Tuning a minibinder against a cupin domain-containing protein

The target is a cupin domain-containing protein from Pseudomonadota.

Target sequence, possibly a single domain of the protein: MLRAMFITGIFVSAAIASGTAAAHDPVTWNETVYEVLLDGETTSGQISIFYSETEKPSGPPLHVHDDATETFYVLKGKTKFVVEGKDVIVEEGGVAFVPKGAAHTYRVLDPKGGQQLTILAPAGFEHFFARMAAEGLKIPQDMERINEVAKEFKIRFVGPPLPADE

Starting binder sequence: MSDVLIVENDPELNRQLNATIERIQRAERENPNLTPAERAYIHLQIVEALRPYLREAGIMSDDEIDDLIREARREARAER

Co-folded model of the target and the binder:
Amino acid sequence: MLRAMFITGIFVSAAIASGTAAAHDPVTWNETVYEVLLDGETTSGQISIFYSETEKPSGPPLHVHDDATETFYVLKGKTKFVVEGKDVIVEEGGVAFVPKGAAHTYRVLDPKGGQQLTILAPAGFEHFFARMAAEGLKIPQDMERINEVAKEFKIRFVGPPLPADE
Amino acid sequence: MSDVLIVENDPELNRQLNATIERIQRAERENPNLTPAERAYIHLQIVEALRPYLREAGIMSDDEIDDLIREARREARAER
Repeated sequence: MLRAMFITGIFVSAAIASGTAAAHDPVTWNETVYEVLLDGETTSGQISIFYSETEKPSGPPLHVHDDATETFYVLKGKTKFVVEGKDVIVEEGGVAFVPKGAAHTYRVLDPKGGQQLTILAPAGFEHFFARMAAEGLKIPQDMERINEVAKEFKIRFVGPPLPADE
Repeated sequence: MSDVLIVENDPELNRQLNATIERIQRAERENPNLTPAERAYIHLQIVEALRPYLREAGIMSDDEIDDLIREARREARAER
């Protein structure tokens, strides 16, 4: 009872950035569901964690995080990672680490899709997907606007996504 | 470990992490009134499960992880 009232009261008192309130709700963008599990505001920007899930093979365009490392933990669904031109297949339970500034992408290969945890250090990028969803931006139609927003999150898209298969 | 890492498949870590996620999800279902600070503190179990990896990858030291968890616990108690 009164769940919304207590939660709303807490957030209202601080004039908190909208990103904090929205960070815990799942969003769907680019056919993937994203949920922030550990918000960077809680960690003073040191680390954040988000979960992602897709129901079919998919992956992002090749990109760079200029100021953050990414650690991908594959919970389900065999996934191909490409980091600085080095290919590796990561099975369920595997980890891929992407150093700051490294060009990378991945493709979930499992026909039923996959699930991942992503750890960011430092935090900041975890709010990108909510921004994409809020503006209704789509790949490839809105790439100009997506690239503008990406600058705010210190991301650069530098190439296409991995092909569906051979 | 600041370079591109060789990917490691660790079934023990996977089991531990899946168990941790299931505990968190259950806690959220059973406690629908968790405050934001309490939710954050519960999710730090994921950081604890990943501690050896975060340390080995050079992402966070043990002291940084301990400080993070201590502060989150304090904030969760203050919001109750």

All the structures and effects on binding described here are computed predictions, and none comes from an experiment.

The first variant changes Val47 to Ile in the binder's second helix. The starting design has no reliably predicted position on the target, so the valine has no contacts to describe. The variant ranks lower, and the starting design remains the running best. The mutant cannot be placed reliably either, so contacts offer no explanation.

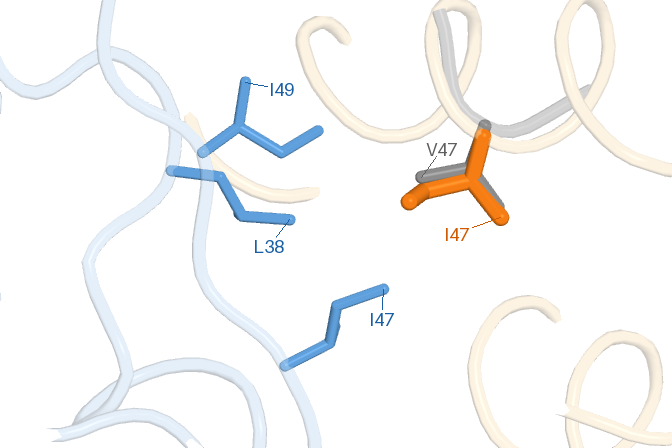
Binder Val47 to Ile is shown with target Leu38, Ile47 and Ile49, with the old side chain in gray, the new one in orange and target residues in blue. Each close-up shows one of several predicted models, with close polar atoms joined by dashes; the text follows the consensus of the predictions, so the two can differ.

In the same helix, His43 to Arg replaces another residue with no assignable partners. This variant ranks far higher and becomes the running best. The binder now has a defined position, in which Arg43 forms a salt bridge with target Glu35. It also hydrogen-bonds to target His24 and to the backbone of Val36 and Leu37, while resting against His24 and Leu37. Arginine is longer than histidine, more dependably charged and able to donate several hydrogen bonds at once, which probably lets it anchor the helix to this strand.

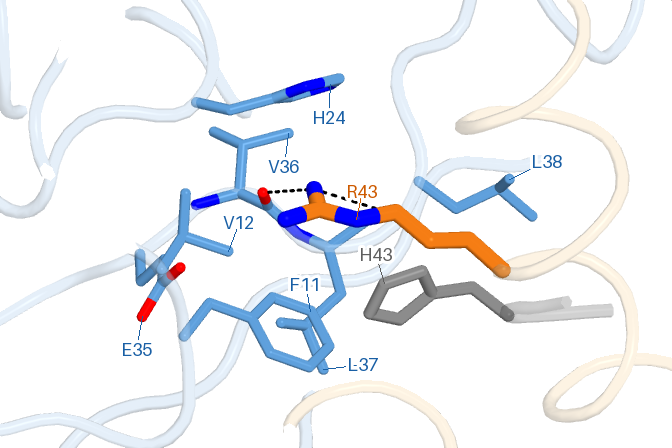
Binder His43 to Arg is shown with target His24, Glu35, Val36 and Leu37.

With Arg43 in place, Glu28 to Trp alters a first-helix residue that has no consistent contact with the target. The result ranks lower. Trp28 only grazes target His24, and the salt bridge between binder Arg43 and target Glu35 disappears. The bulky ring seems to disturb the anchor while offering little in return.

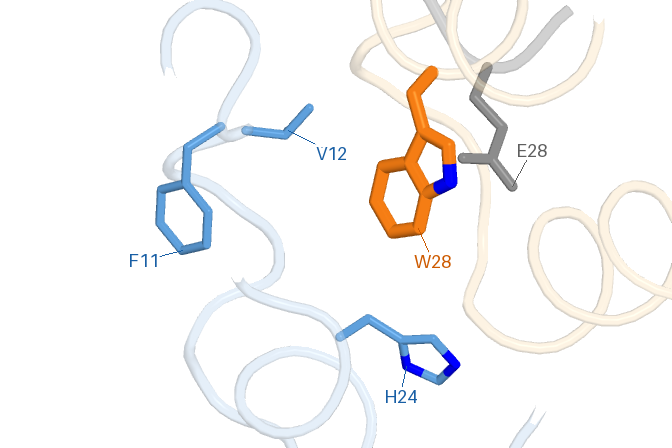
Binder Glu28 to Trp is shown with target Phe11, Val12 and His24.

Leu5 to Phe falls in the binder's N-terminal loop, where the leucine lies against target Val83, Val88 and Ala96 and shares a backbone hydrogen bond with Phe97. The ranking is essentially unchanged, so Leu5 stays. Phe5 keeps the backbone bond but leans on target Phe97 in place of the leucine's partners, apparently an even exchange of nonpolar contacts.

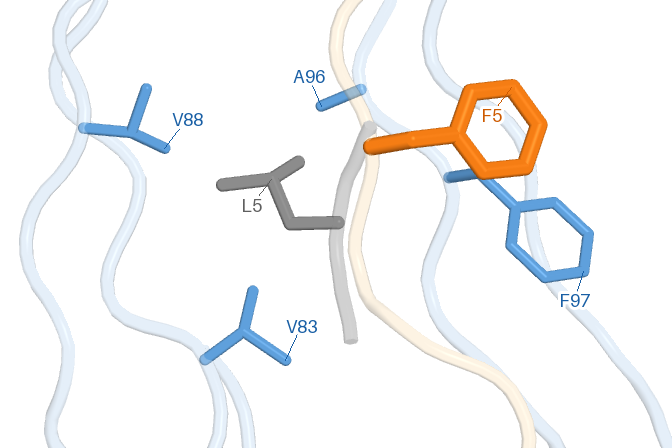
Binder Leu5 to Phe is shown with target Val83, Val88, Ala96 and Phe97.

Leu5 to Ile starts from those same leucine contacts. It ranks about level with the running best and is not kept. Ile5 still touches target Val83 and Val88 and retains the backbone bond to Phe97, which suggests that the branching of this side chain matters little.

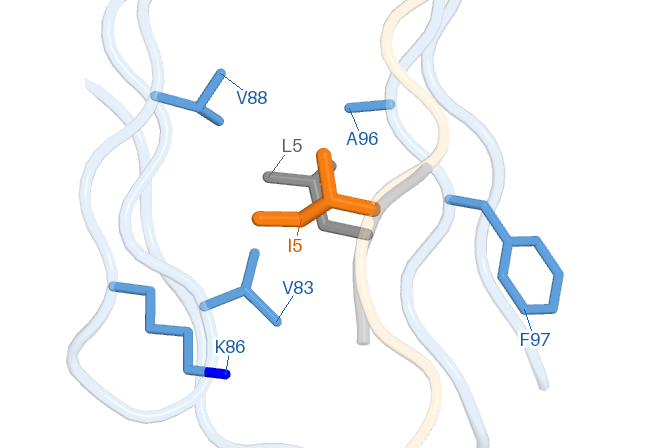
Binder Leu5 to Ile is shown with target Val83, Val88, Ala96 and Phe97.

In the first helix, Asn14 to Val replaces a side chain that sits against target Leu75 and Gly93. The variant ranks about the same, and Asn14 remains. Valine meets both of those residues too, so the polar amide appears dispensable here.

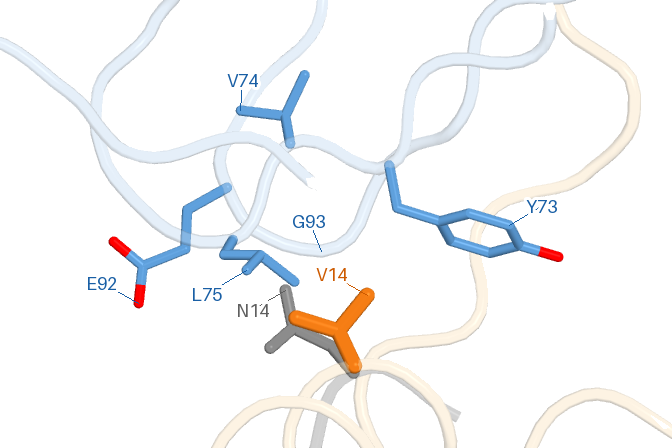
Binder Asn14 to Val is shown with target Tyr73, Leu75 and Gly93.

The next variant combines two loop mutations, Glu8 to Asp and Met60 to Arg. Glu8 has a backbone hydrogen bond with target Val95, and Met60 rests on target Gln46 and Ile47. The pair ranks far lower, and the binder no longer has a dependable predicted position. Placing a charge against nonpolar target Ile47 may be costly, or aspartate may reshape the N-terminal loop, but the two effects cannot be separated.

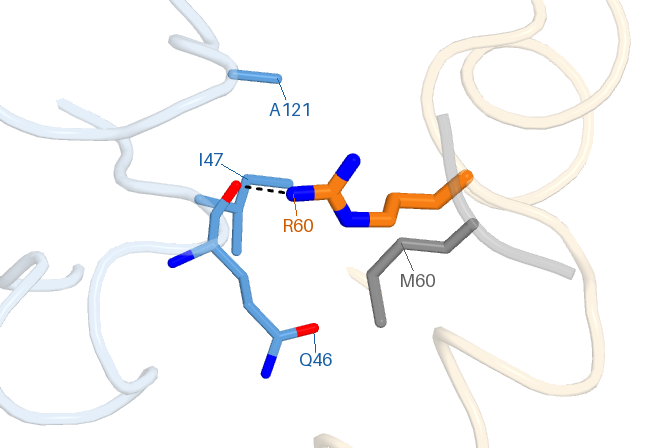
Binder Met60 to Arg is shown with target Gln46, Ile47 and Ala121.

Ile24 to Val, in the first helix, comes together with Val47 to Ile. Ile24 has no lasting target contact, while Val47 lightly brushes target Leu38 and Ile47. This combination ranks lower. Val24 still finds no partner, and the binder's new Ile47 presses more fully on both target residues. The added contact does not explain the drop, although the same mutation at position 47 also ranked lower on its own in the starting design.

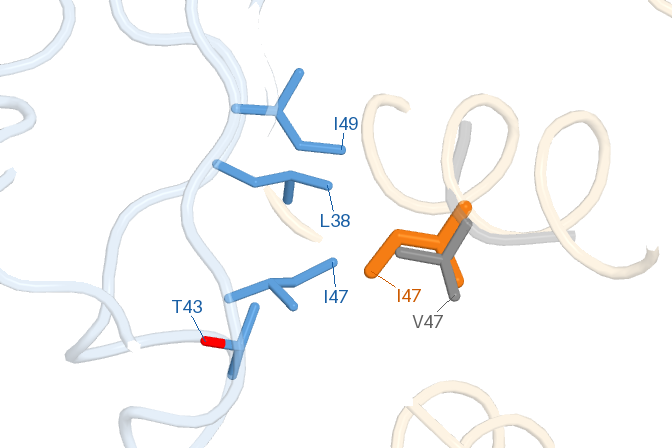
Binder Val47 to Ile is shown with target Leu38, Thr43, Ile47 and Ile49.

Ile6 to Leu alters a loop residue in glancing contact with target Val95, Ala96 and Phe97. The ranking holds steady, and the running best is unchanged. Leu6 touches those residues just as lightly. Elsewhere, binder Leu68 gains contact with target Thr42 while Arg43 loses its hydrogen bond to the backbone of target Leu37, shifts that may offset each other.

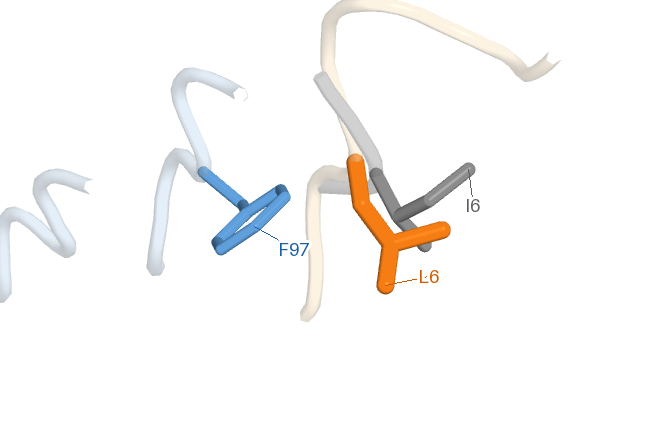
Binder Ile6 to Leu is shown with target Phe97.

Asn18 to Trp and Ile21 to Trp are made together on one face of the first helix. Asn18 just reaches target Leu75, and Ile21 lies against target Leu117. The double mutant ranks lower. Trp18 contacts target Phe6 and Leu75, but Trp21 only skims Tyr51. Binder Val7 and Ile59 gain contacts, while Tyr53 loses target Ile119 and Met60 loses target Gln46. Two large rings plausibly shift how the binder sits, though neither can be blamed alone.

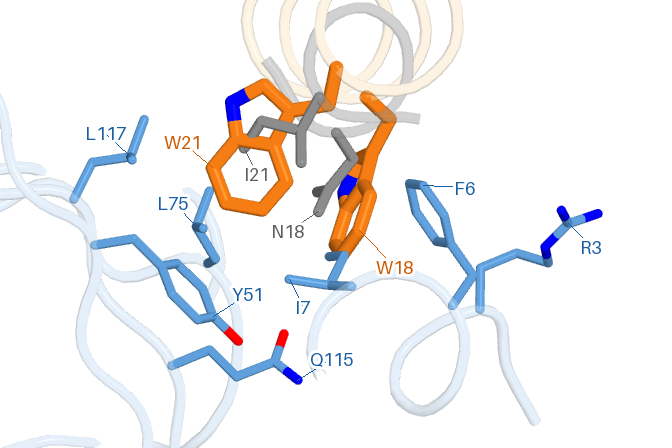
Binder Asn18 to Trp and Ile21 to Trp are shown with target Phe6, Tyr51, Leu75 and Leu117.

Another first-helix pair is Asn18 to Gln and Gln25 to His. Asn18 has its faint contact with target Leu75, and Gln25 has no regular partner. This variant ranks higher, and both mutations are carried forward. Gln18 lies against target Leu75 and hydrogen-bonds to its backbone, His25 touches and hydrogen-bonds to target Glu35, and binder Ile21 now meets target Leu37. Polar links at two points along the helix probably help seat it, but either mutation could supply most of the gain.

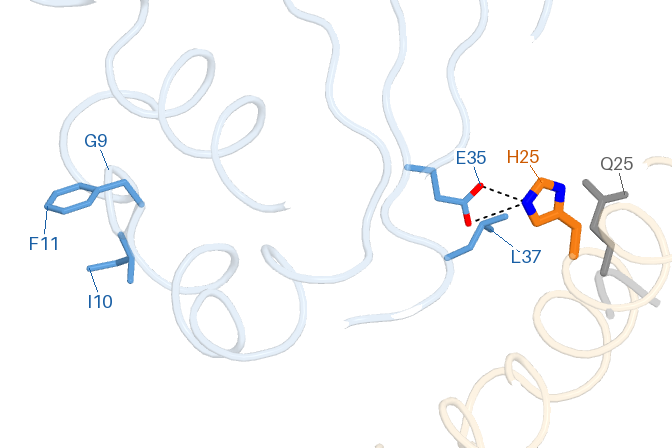
Binder Gln25 to His is shown with target Phe11, Glu35 and Leu37.

Ile21 to Gly changes the residue now resting on target Leu37. Against the new running best, it ranks lower. Gly21 makes no sustained contact, and binder Asn14 and Leu17 both lose hold of target Leu75, although the second helix gains some nonpolar contacts. Glycine has no side chain to fill the space and tends to destabilize helices, and either effect could loosen this part of the interface.

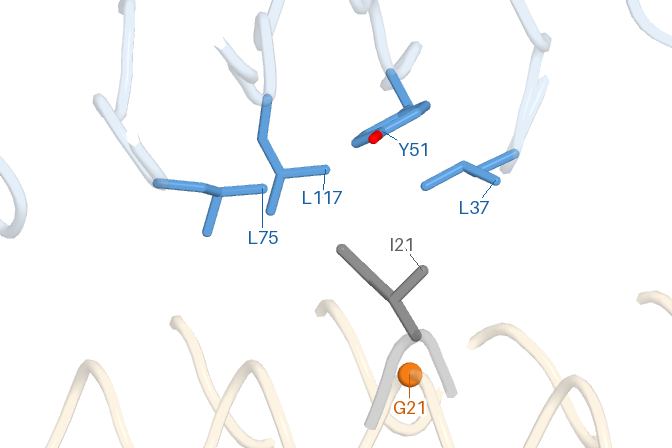
Binder Ile21 to Gly is shown with target Leu37, Tyr51, Leu75 and Leu117.

Asn33 to Asp lies in the loop after the first helix, where the asparagine has no stable target contact. It ranks neither clearly higher nor lower and is not retained. Asp33 also lacks a partner, which likely explains why the charge is tolerated, and contacts in the binder's N-terminal loop reshuffle with no evident effect.

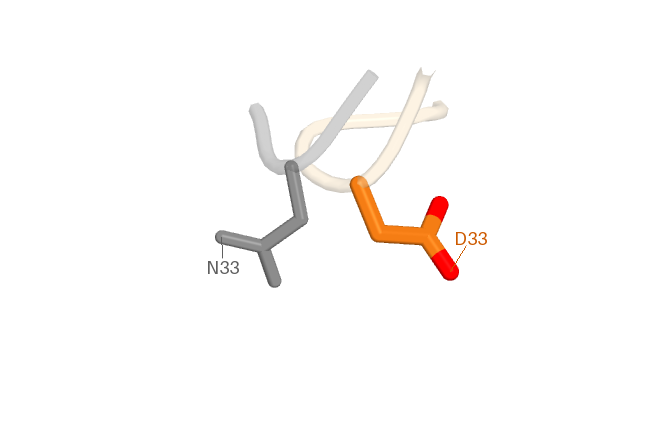
Binder Asn33 to Asp is shown, with no target residue near enough to be drawn.

Asn14 to Trp replaces a residue that at this stage touches target Leu75 and Gly93 and hydrogen-bonds to the Leu75 backbone. The two designs rank about equally, so Asn14 stays. Trp14 preserves all of these interactions. Taken with the valine variant, this suggests a site with room for very different side chains and little preference among them.

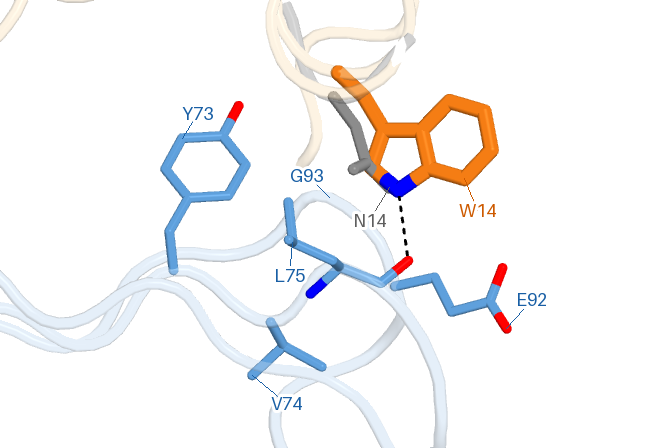
Binder Asn14 to Trp is shown with target Tyr73, Leu75 and Gly93.

Leu5 to Glu is paired with Gln18 to Glu. Leu5 contacts target Val83, Val88 and Ala96, while Gln18 touches target Leu75 and bonds to its backbone. There is no real change in rank, and neither mutation is kept. Glu5 gives up the nonpolar contacts and forms a backbone bond with target Phe97, while binder Ile6 moves onto target Val88, Val90 and Ala96. Glu18 still touches target Leu75 but trades its hydrogen bond for a salt bridge with Lys76. Gains and losses appear to balance.

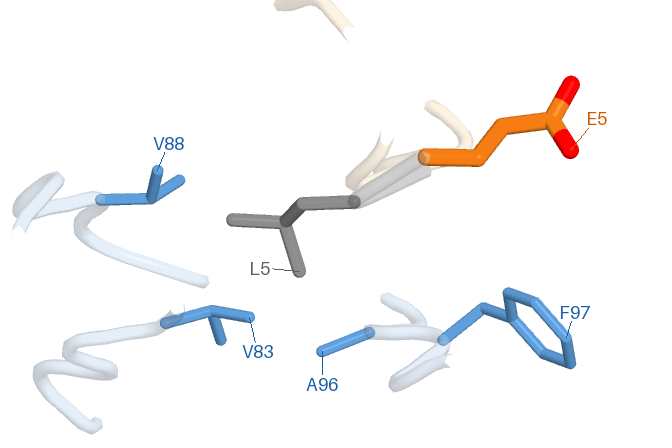
Binder Leu5 to Glu is shown with target Val83, Val88, Ala96 and Phe97.

In the second helix, Tyr53 to Leu replaces a residue that hydrogen-bonds to target Thr71 and lies against Thr71 and Ile119. The variant ranks higher and takes over as the running best. Leu53 contacts target Val95, and binder Leu54 now reaches target Ile119, although the N-terminal loop sheds some contacts. The smaller side chain may let the helix settle onto the nonpolar strands, outweighing the lost hydrogen bond.

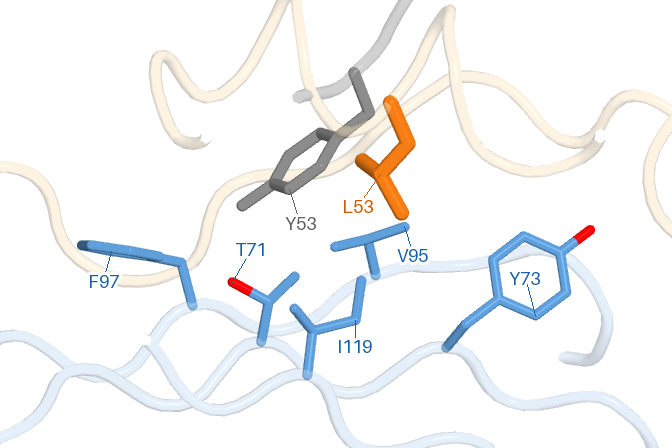
Binder Tyr53 to Leu is shown with target Thr71, Tyr73, Val95 and Ile119.

Leu5 to Tyr changes a residue that now only brushes target Val95, Ala96 and Phe97. It ranks on a par with the running best, and Leu5 is retained. Tyr5 makes the same faint contacts, consistent with a side chain that contributes little.

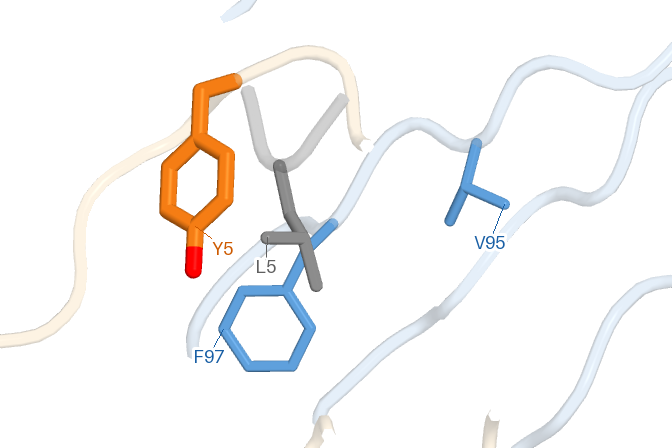
Binder Leu5 to Tyr is shown with target Val95 and Phe97.

The best design overall carries His43 to Arg, Asn18 to Gln, Gln25 to His and Tyr53 to Leu. It ranks far higher than the starting design, and its interface is predicted with confidence.

Final binder sequence: MSDVLIVENDPELNRQLQATIERIHRAERENPNLTPAERAYIRLQIVEALRPLLREAGIMSDDEIDDLIREARREARAER

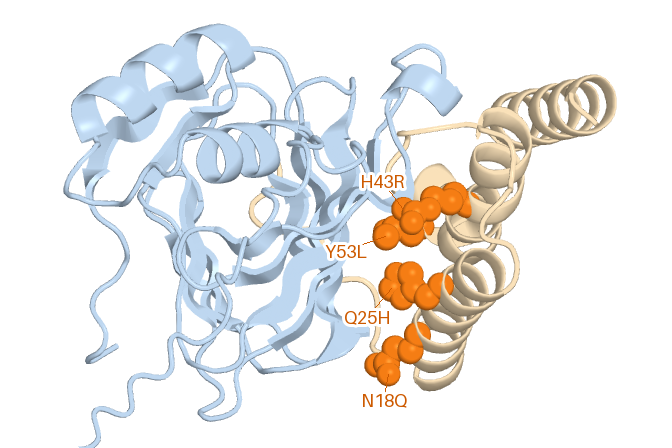
The whole final complex is shown with the target in pale blue, the binder in pale orange and the side chains that differ from the start as orange spheres.

The predictions favor, above all, a binder that engages the target strand from Glu35 to Leu37. Arginine at binder position 43 does this by pairing with the acidic side chain and bonding to the backbone. His25 also bonds to target Glu35 and is favored together with Gln18, although Gln18 is not among the main contacts of the final complex.

Around this polar anchor, the predictions favor medium-sized aliphatic side chains. In the binder's first helix, Leu13 and Leu17 cover target Tyr73, Leu17 also meets target Leu75 and Leu117, and Ile21 meets target Leu37. In the second, Leu44 and Val47 rest on target Leu38, while Leu50, Leu53 and Leu54 together cover target Val95, Leu117 and Ile119. Leucine is preferred to tyrosine at position 53. Binder Met60 adds contact with target Ile47, and Val4 and Val7 lie on the patch formed by target Val88, Val95 and Ala96. Many of these positions are never mutated, so their roles rest on modelled contacts alone.

Binder positions 5, 6, 14 and 33 accept the substitutions tried without predicted benefit. The predictions disfavor glycine at 21, tryptophan at 28 and isoleucine at 47, as well as the paired tryptophans at 18 and 21 and, most strongly, Asp8 combined with Arg60.